Designing a nanobody against vitellogenin from Dreissena polymorpha

The target was vitellogenin from Dreissena polymorpha, with this sequence, possibly a single domain: MWQEDPNKVFTVRGKSVQNVKISSDSKECSIAAICVLPDRQVLVADNNNENIKLLDQQYQVVSHWNATTWPWAMCQISASEVAVTLENGYIHEVQFIKVNNRQLVTVKNLKLRHTCNGIACHEGDLYITADTALFKYTLNGKQVSKMYEDTSDSYTGLCKNDIILISSG

The starting nanobody, numbered sequentially and not by an antibody scheme, was: QVQLQESGGGLVQPGGSLRLSCAASGTLRSIRIMGWYRQAPGKERELVASINIGFSTRYAESVEGRFTISRDNVKNTLYLQMNSLKPEDTAMYYCRDVNRSSWGQGTQVTVSS

Modelled complex:
Amino acid sequence: MWQEDPNKVFTVRGKSVQNVKISSDSKECSIAAICVLPDRQVLVADNNNENIKLLDQQYQVVSHWNATTWPWAMCQISASEVAVTLENGYIHEVQFIKVNNRQLVTVKNLKLRHTCNGIACHEGDLYITADTALFKYTLNGKQVSKMYEDTSDSYTGLCKNDIILISSG
Amino acid sequence: QVQLQESGGGLVQPGGSLRLSCAASGTLRSIRIMGWYRQAPGKERELVASINIGFSTRYAESVEGRFTISRDNVKNTLYLQMNSLKPEDTAMYYCRDVNRSSWGQGTQVTVSS
């Protein structure tokens, strides 16, 4: 279990490859996102098979959750809860999922009026990228602001690369 | 920036078929979701089909079973095979990265007897 130290340096201690395909998968897995929980369980978003897989501490798939469409990005909400962006051009949603007794259960679903690429959670708020814009929402789904929309090249990397930068300063 | 050029539109009778093409000047391989949109006279643009980087597809209910979107990352080309065309499919058709806001000139499809 990792301590909350923002300056801690981590060292890669080796490599391993894990096959996360499950019997209900009909396509090659396409992993769009990974989230490691504090208890070292791992959530994996399989874009192609439209599911989220829960891996135990030995990286074995123990449960899965079937999404309504393609998952792209995840961020941690709490020790056992994550938010997942779902996007296919028709659907623009953030799905909240928690791990309960080694199972994935739905918490709530937010429908958005814009596309959703990247997502981060910081100090109880959600930050979602869409094209060149950055949106801020409360965890209850209320849009607080459209914080940034850049049509110039000087800021395009911040939003166009689906990167959310959050400063604690 | 990837530049996109639509082609393959035309005049066709009801029940006929057309295949639209979308040629890209750069690589399509890295684009997460590509889509075909259409705009009929006096209506809003609507997404009729999308395909993700892993070749999974989604369709508007009005075209399900009649249209097929496909993507050739070697030729950098997106396709829309349109079968069993109806007068209601008459529209200007556009290809686009779903996550981008800019539009090309499109290709006209007209279905009339």
């Amino acid at each position: 279990m990792w301590q909350e130290d923002p300056n801690k340096v981590f060292t890669v201690r080796g490599k391993s490859v894990q096959n996360v395909k499950i019997s209900s998968d009909s396509k090659e897995c396409s992993i769009a996102a990974i989230c490691v929980l504090p208890d070292r369980q791992v959530l994996v978003a399989d874009n192609n098979n439209e599911n989220i897989k829960l891996l135990d501490q030995q990286y074995q798939v123990v449960s899965h959750w079937n999404a309504t469409t393609w998952p792209w990005a995840m961020c941690q909400i709490s020790a056992s809860e994550v938010a997942v962006t779902l996007e296919n051009g028709y659907i623009h949603e953030v799905q909240f999922i928690k791990v309960n007794n080694r199972q994935l259960v739905t918490v709530k679903n937010l429908k958005l009026r814009h596309t959703c690429n990247g997502i981060a959670c910081h100090e109880g708020d959600l930050y979602i990228t869409a094209d060149t814009a950055l949106f801020k929402y409360t965890l209850n789904g209320k849009q607080v602001s459209k914080m940034y929309e850049d049509t110039s090249d000087s800021y395009t990397g911040l939003c166009k690369n689906d990167i959310i930068l959050i400063s604690s300063g | 920036q990837v530049q996109l050029q639509e082609s393959g539109g035309g005049l066709v009778q009801p029940g006929g078929s057309l295949r639209l093409s979308c040629a890209a000047s750069g690589t399509l391989r890295s684009i997460r979701i590509m889509g075909w949109y259409r705009q009929a006279p006096g209506k809003e643009r609507e997404l009729v089909a999308s395909i993700n980087i892993g070749f999974s597809t989604r369709y508007a209910e009005s075209v399900e079973g009649r249209f097929t979107i496909s993507r050739d990352n070697v030729k950098n080309t997106l396709y829309l095979q349109m079968n069993s065309l109806k007068p209601e499919d008459t529209a200007m058709y556009y290809c686009r990265d779903v996550n981008r806001s800019s539009w090309g000139q499109g290709t006209q499809v007209t279905v009339s007897s």

All the structures and binding effects here came from computation, and it would take experiments to confirm them.

The first variant changed Y to F at position 59, in the binder's CDR2, where the tyrosine only grazed target Y90. The binder bearing this mutation was predicted to perform about like the starting design, which remained the template, meaning the best design so far. The phenylalanine grazed Y90 too, so the missing hydroxyl had probably contributed little.

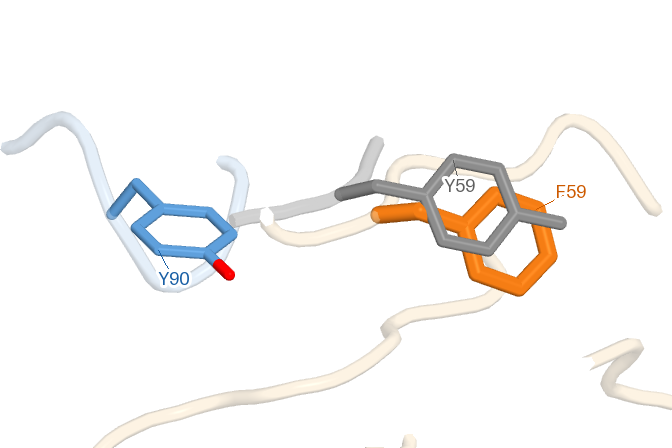
Y to F at binder position 59 beside target Y90, with the old side chain gray, the new one orange and the target blue. In every panel, a dashed line is a polar contact in that particular model; the text counts only contacts that most of the models share.

Next came S to W at position 50, a CDR2 serine that hydrogen-bonded to the backbone of target N88. With this mutation, predicted affinity fell sharply relative to the template. The tryptophan kept that bond and rested against target W70 and N88, but binder L47 lost contact with target G89, and binder S56 lost its hydrogen bond to target N48. The large ring may have fitted only at its neighbors' expense.

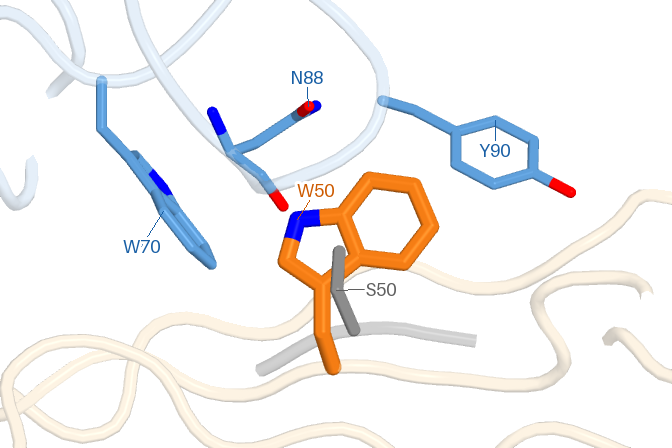
S to W at binder position 50, with target W70, N88 and Y90.

Further along CDR2, F to L at position 55 replaced a ring that just brushed target N48. The computed effect on binding was roughly neutral. Leucine made the same faint contact, which suggested that the ring mattered little. A salt bridge appeared elsewhere, between binder R100 and target D131, but the template stayed as it was.

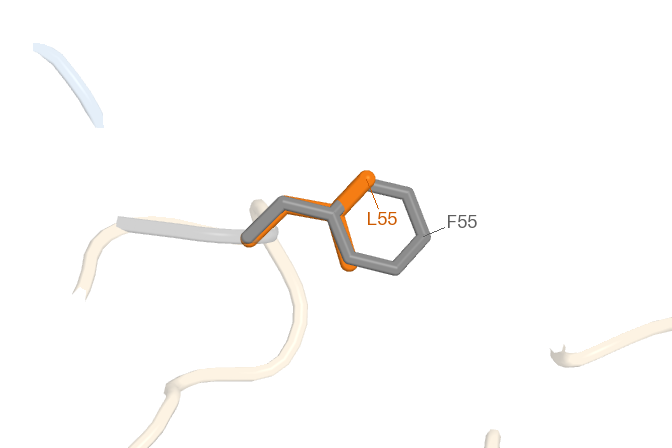
F to L at binder position 55, with no target residue near enough to draw.

Let's talk about G to N at position 54, where the CDR2 glycine used its backbone to hydrogen-bond to target N48. The mutation was predicted to help binding, and this variant became the template. The asparagine hydrogen-bonded to target S30 and N47. Meanwhile, binder R100 gained a salt bridge to target D131, and binder R58 let go of target T68 and T69. An amide can both donate and accept hydrogen bonds, so the gain plausibly came from reaching polar partners that glycine could not.

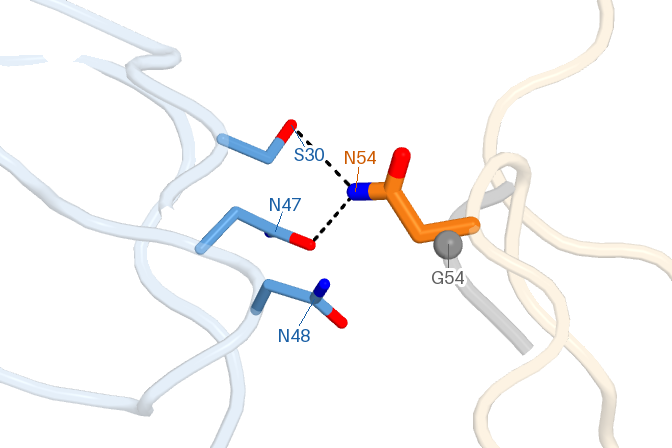
G to N at binder position 54, with target S30, N47 and N48.

With N54 carried forward, the next mutation was R to S at position 58. This CDR2 arginine formed a salt bridge with target E50 and lay against target W70 and N88. The likely effect, as modelled, was weaker binding. Serine held on to W70 alone, and the backbone of binder S101 lost a hydrogen bond to target D131. The site seemed to need arginine's charge, its reach, or both.

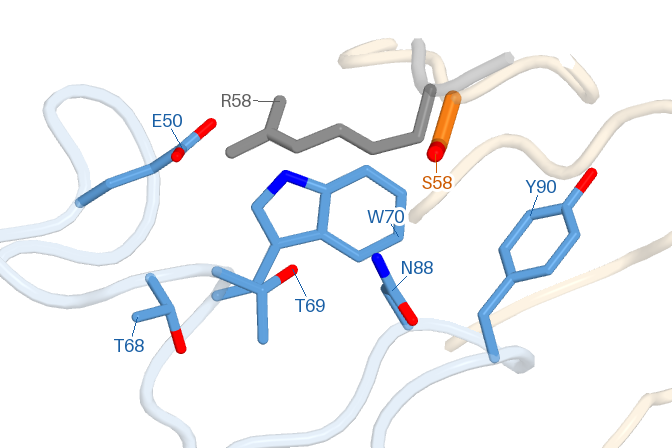
R to S at binder position 58, with target residues including E50, W70 and N88.

Over in CDR3, N to A at position 99 shortened a side chain that sat against target N117. The prediction: no real change in binding. Alanine only skimmed target T115, N117 and D131, while binder R58 picked up a hydrogen bond to target T69. The asparagine appeared dispensable, though it stayed in the template.

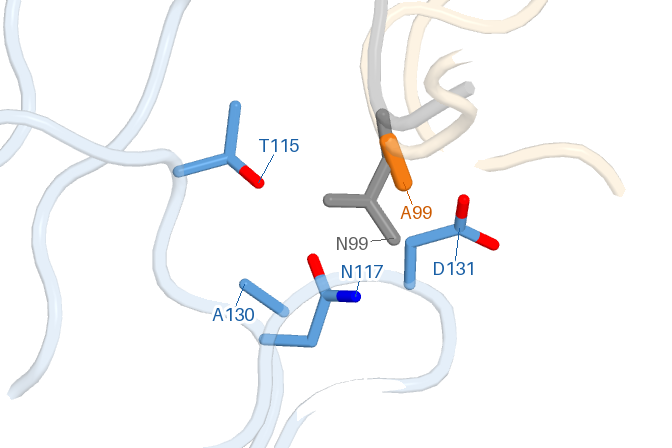
N to A at binder position 99, with target T115, N117, A130 and D131.

Back in CDR2, S to W at position 56 replaced a serine that hydrogen-bonded to target K27 and touched target W70. The binder bearing this tryptophan was predicted to underperform the template by a wide margin. The ring lay against target K27, N48 and W70 and hydrogen-bonded to N48, as binder N54 now did too, but the bond to K27 was gone. The added contacts apparently could not make up for that loss, or for forcing bulk into a largely polar spot.

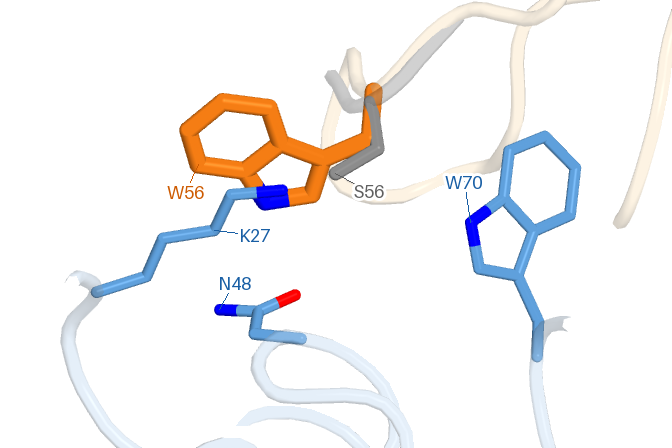
S to W at binder position 56, with target K27, N48 and W70.

Then came I to L at position 51, a CDR2 residue in only marginal contact with target W70. Computed affinity roughly matched that of the template. Leucine was just as peripheral, although binder R32 gained a contact with target N117. Exchanging similar hydrophobic side chains here probably changed little of what the target encountered.

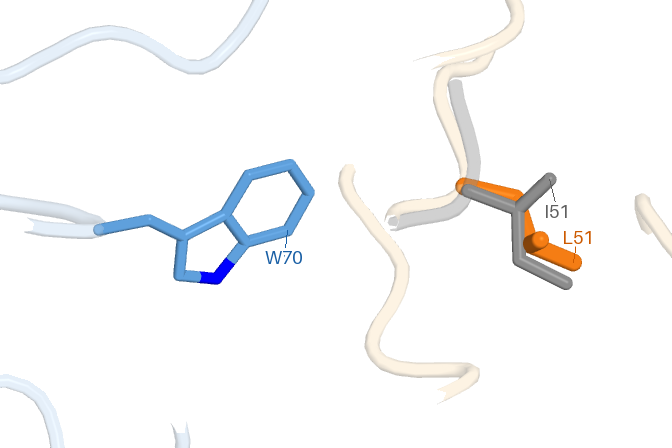
I to L at binder position 51, with target W70.

One residue along, N to Q at position 52 lengthened a side chain that hydrogen-bonded to target N47 and nestled against target W70 and W72. The predicted effect on binding was severely detrimental. Glutamine bonded to target N47 and N48 but left the tryptophans, and the whole binder shifted. Binder L47 came off target G89, binder I53 came off target W72, and binder N54 lost its bond to target S30. Since the amide was unchanged, the extra methylene was the likely cause of the poor fit.

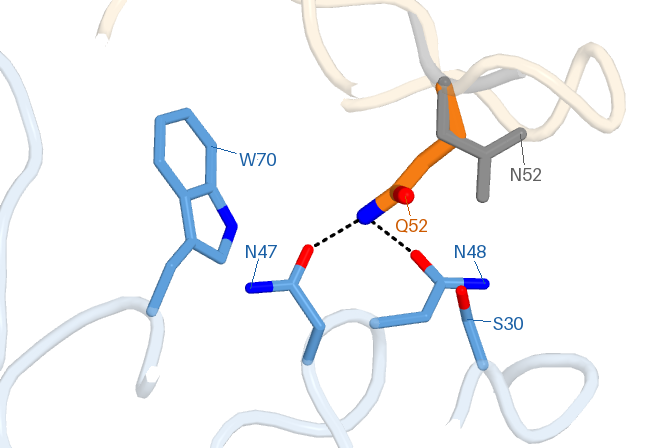
N to Q at binder position 52, with the old binder overlaid on the new pose, beside target S30, N47, N48 and W70.

Let's turn to R to Y at position 32, in CDR1, where the arginine lay on target W72 and hydrogen-bonded to the backbone of target N117. The mutation was predicted to hurt binding badly. Tyrosine still touched W72 but made no bond to N117. Binder R58 gained contact with target T69, while binder R100 and S101 lost their links to target D131. Touching W72 was apparently not enough, and the arginine may also have helped CDR3 sit against the target.

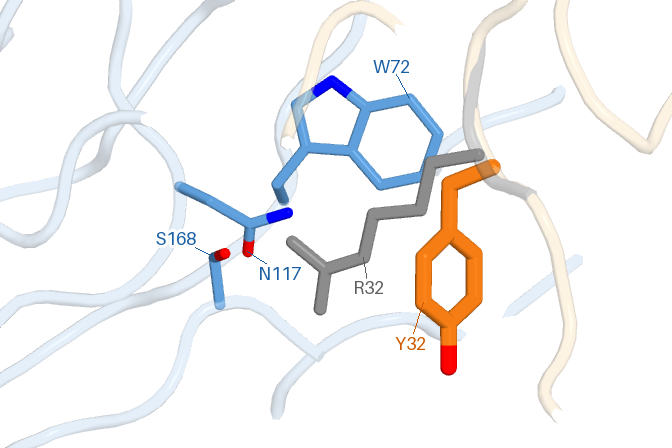
R to Y at binder position 32, with target W72, N117 and S168.

The next variant changed S to N at position 56, again replacing the CDR2 serine that bonded to target K27 and touched target W70. The expected effect was stronger binding, and this variant became the template, now carrying both N54 and N56. Asparagine preserved the serine's contacts and added a hydrogen bond to target N48, although binder S101 lost its backbone bond to target D131. Tryptophan had also reached N48, so the advantage probably lay in doing so with a compact side chain that still bonded to K27.

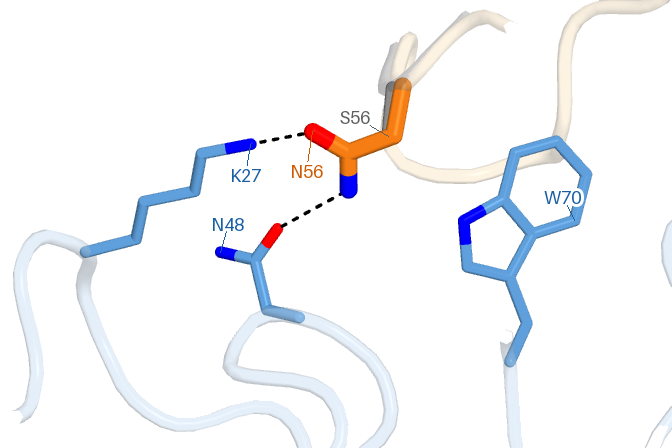
S to N at binder position 56, with target K27, N48 and W70.

On that template, Y to K at position 59 put a positive charge in place of the CDR2 ring that grazed target Y90. The computed result: essentially unchanged binding. Lysine found no lasting partner on the target, and binder S101 regained its backbone bond to target D131. Even the ring itself seemed unnecessary here.

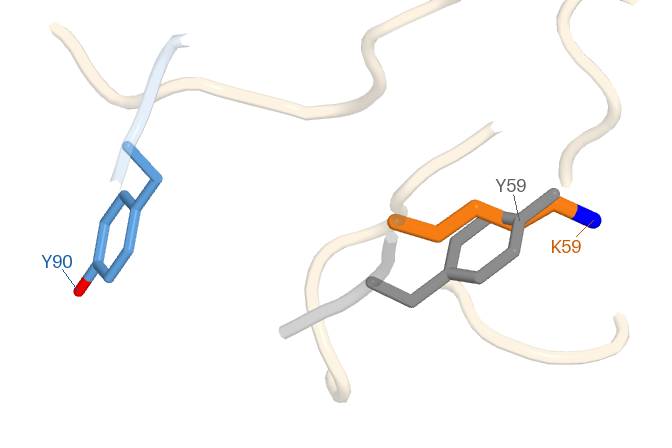
Y to K at binder position 59, with target Y90.

Another mutation at that site, Y to H at position 59, swapped the tyrosine at the fringe of target Y90 for a smaller, more polar ring. The binder bearing histidine was predicted to perform much like the template. Its contact with Y90 was equally slight, consistent with a side chain that had little part in the interface.

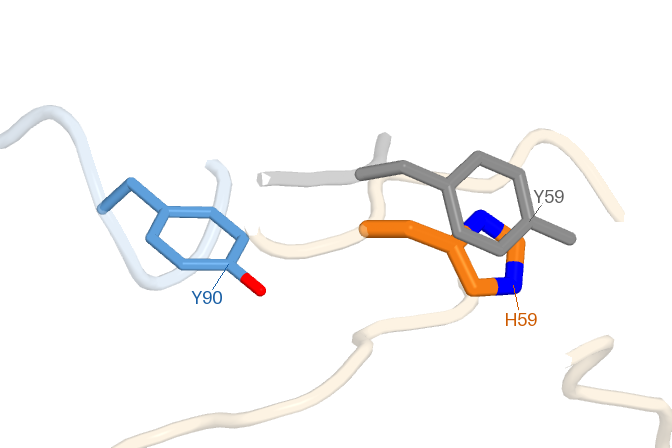
Y to H at binder position 59, with target Y90.

In CDR3, the next change was N to F at position 99. In this template, the asparagine hydrogen-bonded to target T115 and N117 and to the backbone of target D131, against which it also rested. With phenylalanine, modelled affinity stayed about level. The ring leaned on target E87, T115 and N117, and binder S101 recovered its backbone bond to D131, while binder V48 and R58 lost contacts with target Y90. The gains and losses may have roughly cancelled.

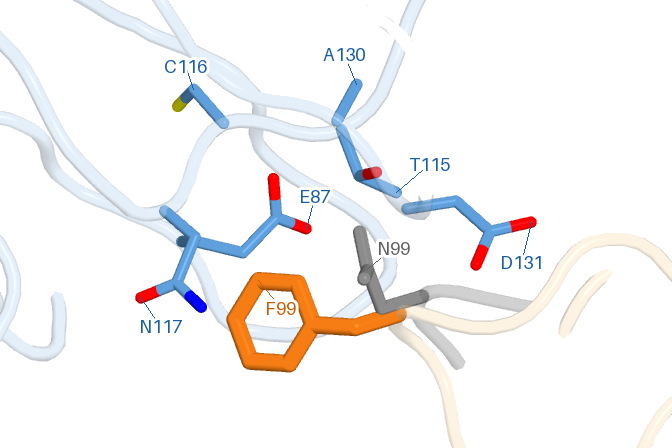
N to F at binder position 99, with target residues including E87, T115, N117 and D131.

N to Y at position 99 replaced the same asparagine, with its bonds to target T115, N117 and D131. The predicted effect was about neutral. Tyrosine settled against target E87, T115, C116 and N117 and hydrogen-bonded to the C116 backbone. Taken with alanine and phenylalanine, this suggested a forgiving site, where quite different contacts were worth about the same.

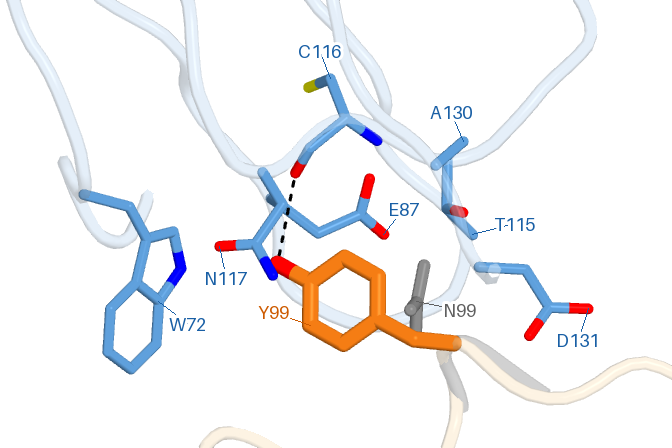
N to Y at binder position 99, with target residues including E87, T115, C116 and N117.

Let's consider R to I at position 32, where the CDR1 arginine's only steady partner was now target W72. The mutation was predicted to hurt binding. Isoleucine also lay against W72, but binder N99 lost its hydrogen bond to the backbone of target D131. Given how tolerant position 99 had been, those contacts did not readily explain the drop. Arginine's length or charge may have mattered.

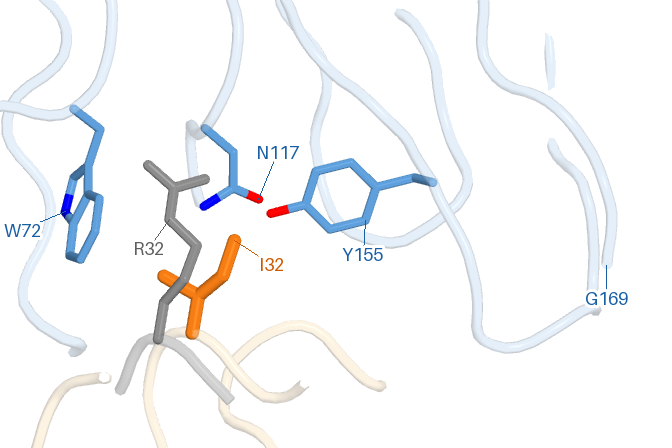
R to I at binder position 32, with target W72, N117, Y155 and G169.

Next door in CDR1, I to R at position 33 replaced an isoleucine tucked against target W70, W72, E87 and N88. The likely effect, by computation, was far weaker binding. Arginine still touched the tryptophans, but it hydrogen-bonded to target N47 and N48, and the binder changed its pose. In the binder's framework, Y37 met target N88 and G89, binder L47 moved from G89 to W70, and binder L47 and V48 lost their backbone bonds to target Y90. A long, charged side chain probably could not settle where the compact hydrophobic one had, even with acidic E87 nearby.

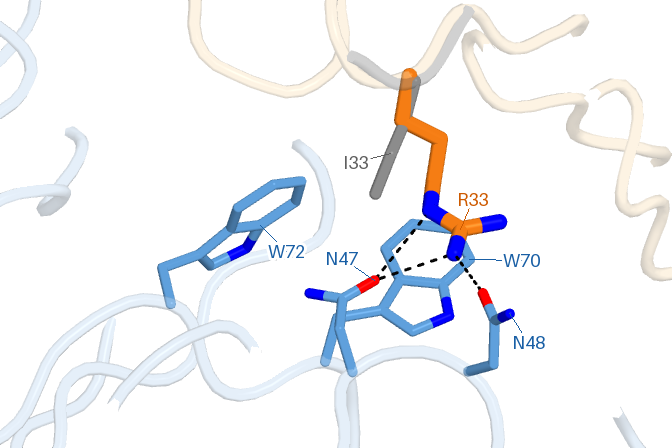
I to R at binder position 33, with the old binder overlaid on the new pose, beside target N47, N48, W70 and W72.

R to Y at position 32 then came up again, this time on the template carrying N56, where the arginine rested on target W72. The prediction: a worse binder. Tyrosine kept that contact, and binder N54 gained a hydrogen bond to target N48, but binder L47 and V48 lost their backbone bonds to target Y90, and binder R58 lost touch with it. Different contacts suffered in the earlier tyrosine variant, so arginine may have supported the binder's overall seating more than any particular bond.

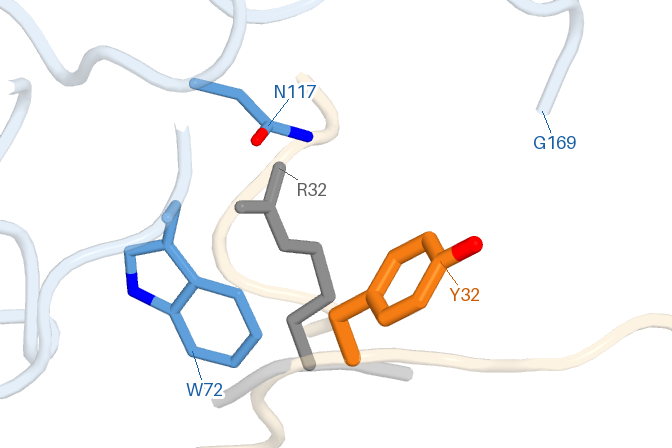
R to Y at binder position 32, with target W72, N117 and G169.

The best design overall combined G to N at position 54 with S to N at position 56. It was predicted to bind far better than the starting nanobody, and its interface was modelled with confidence.

Its sequence was: QVQLQESGGGLVQPGGSLRLSCAASGTLRSIRIMGWYRQAPGKERELVASININFNTRYAESVEGRFTISRDNVKNTLYLQMNSLKPEDTAMYYCRDVNRSSWGQGTQVTVSS

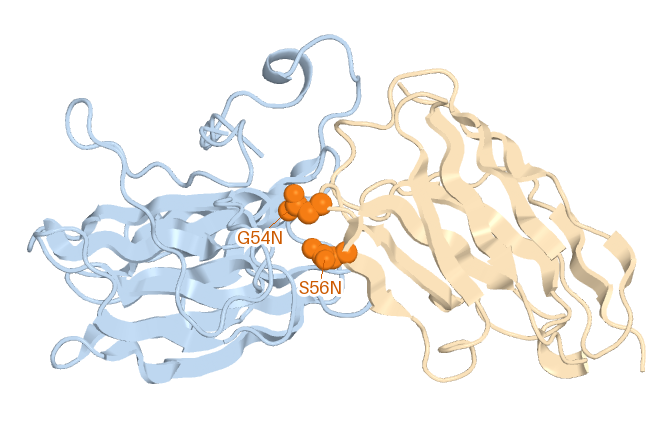
The whole final complex, with the target pale blue, the binder pale orange and the mutated side chains at positions 54 and 56 as orange spheres.

So what did this target want from a binder? The predictions favored compact polar side chains in CDR2, with binder N54 bonding to target S30 and N47, and binder N56 to target K27 and N48. Target W70 and W72 formed a central aromatic surface, covered by binder R32, I33, N52, I53, N56 and R58. Against the alternatives tried, the predictions preferred arginine at 32, hydrophobic isoleucine at 33, the shorter amide at 52, a small serine at 50, and arginine at 58, where it paired with target E50.

The binder's framework also held target Y90 through backbone hydrogen bonds, and CDR3 reached target D131 through binder R100, though neither interaction was tested directly. Binder positions 51, 55, 59 and 99 accepted the mutations tried without a clear gain. The predictions favored avoiding tryptophan at 50 or 56, a longer amide at 52, a long charged residue at 33 and the loss of arginine at 32 or 58, while adding hydrogen bonds with side chains small enough to leave the binder seated as it was.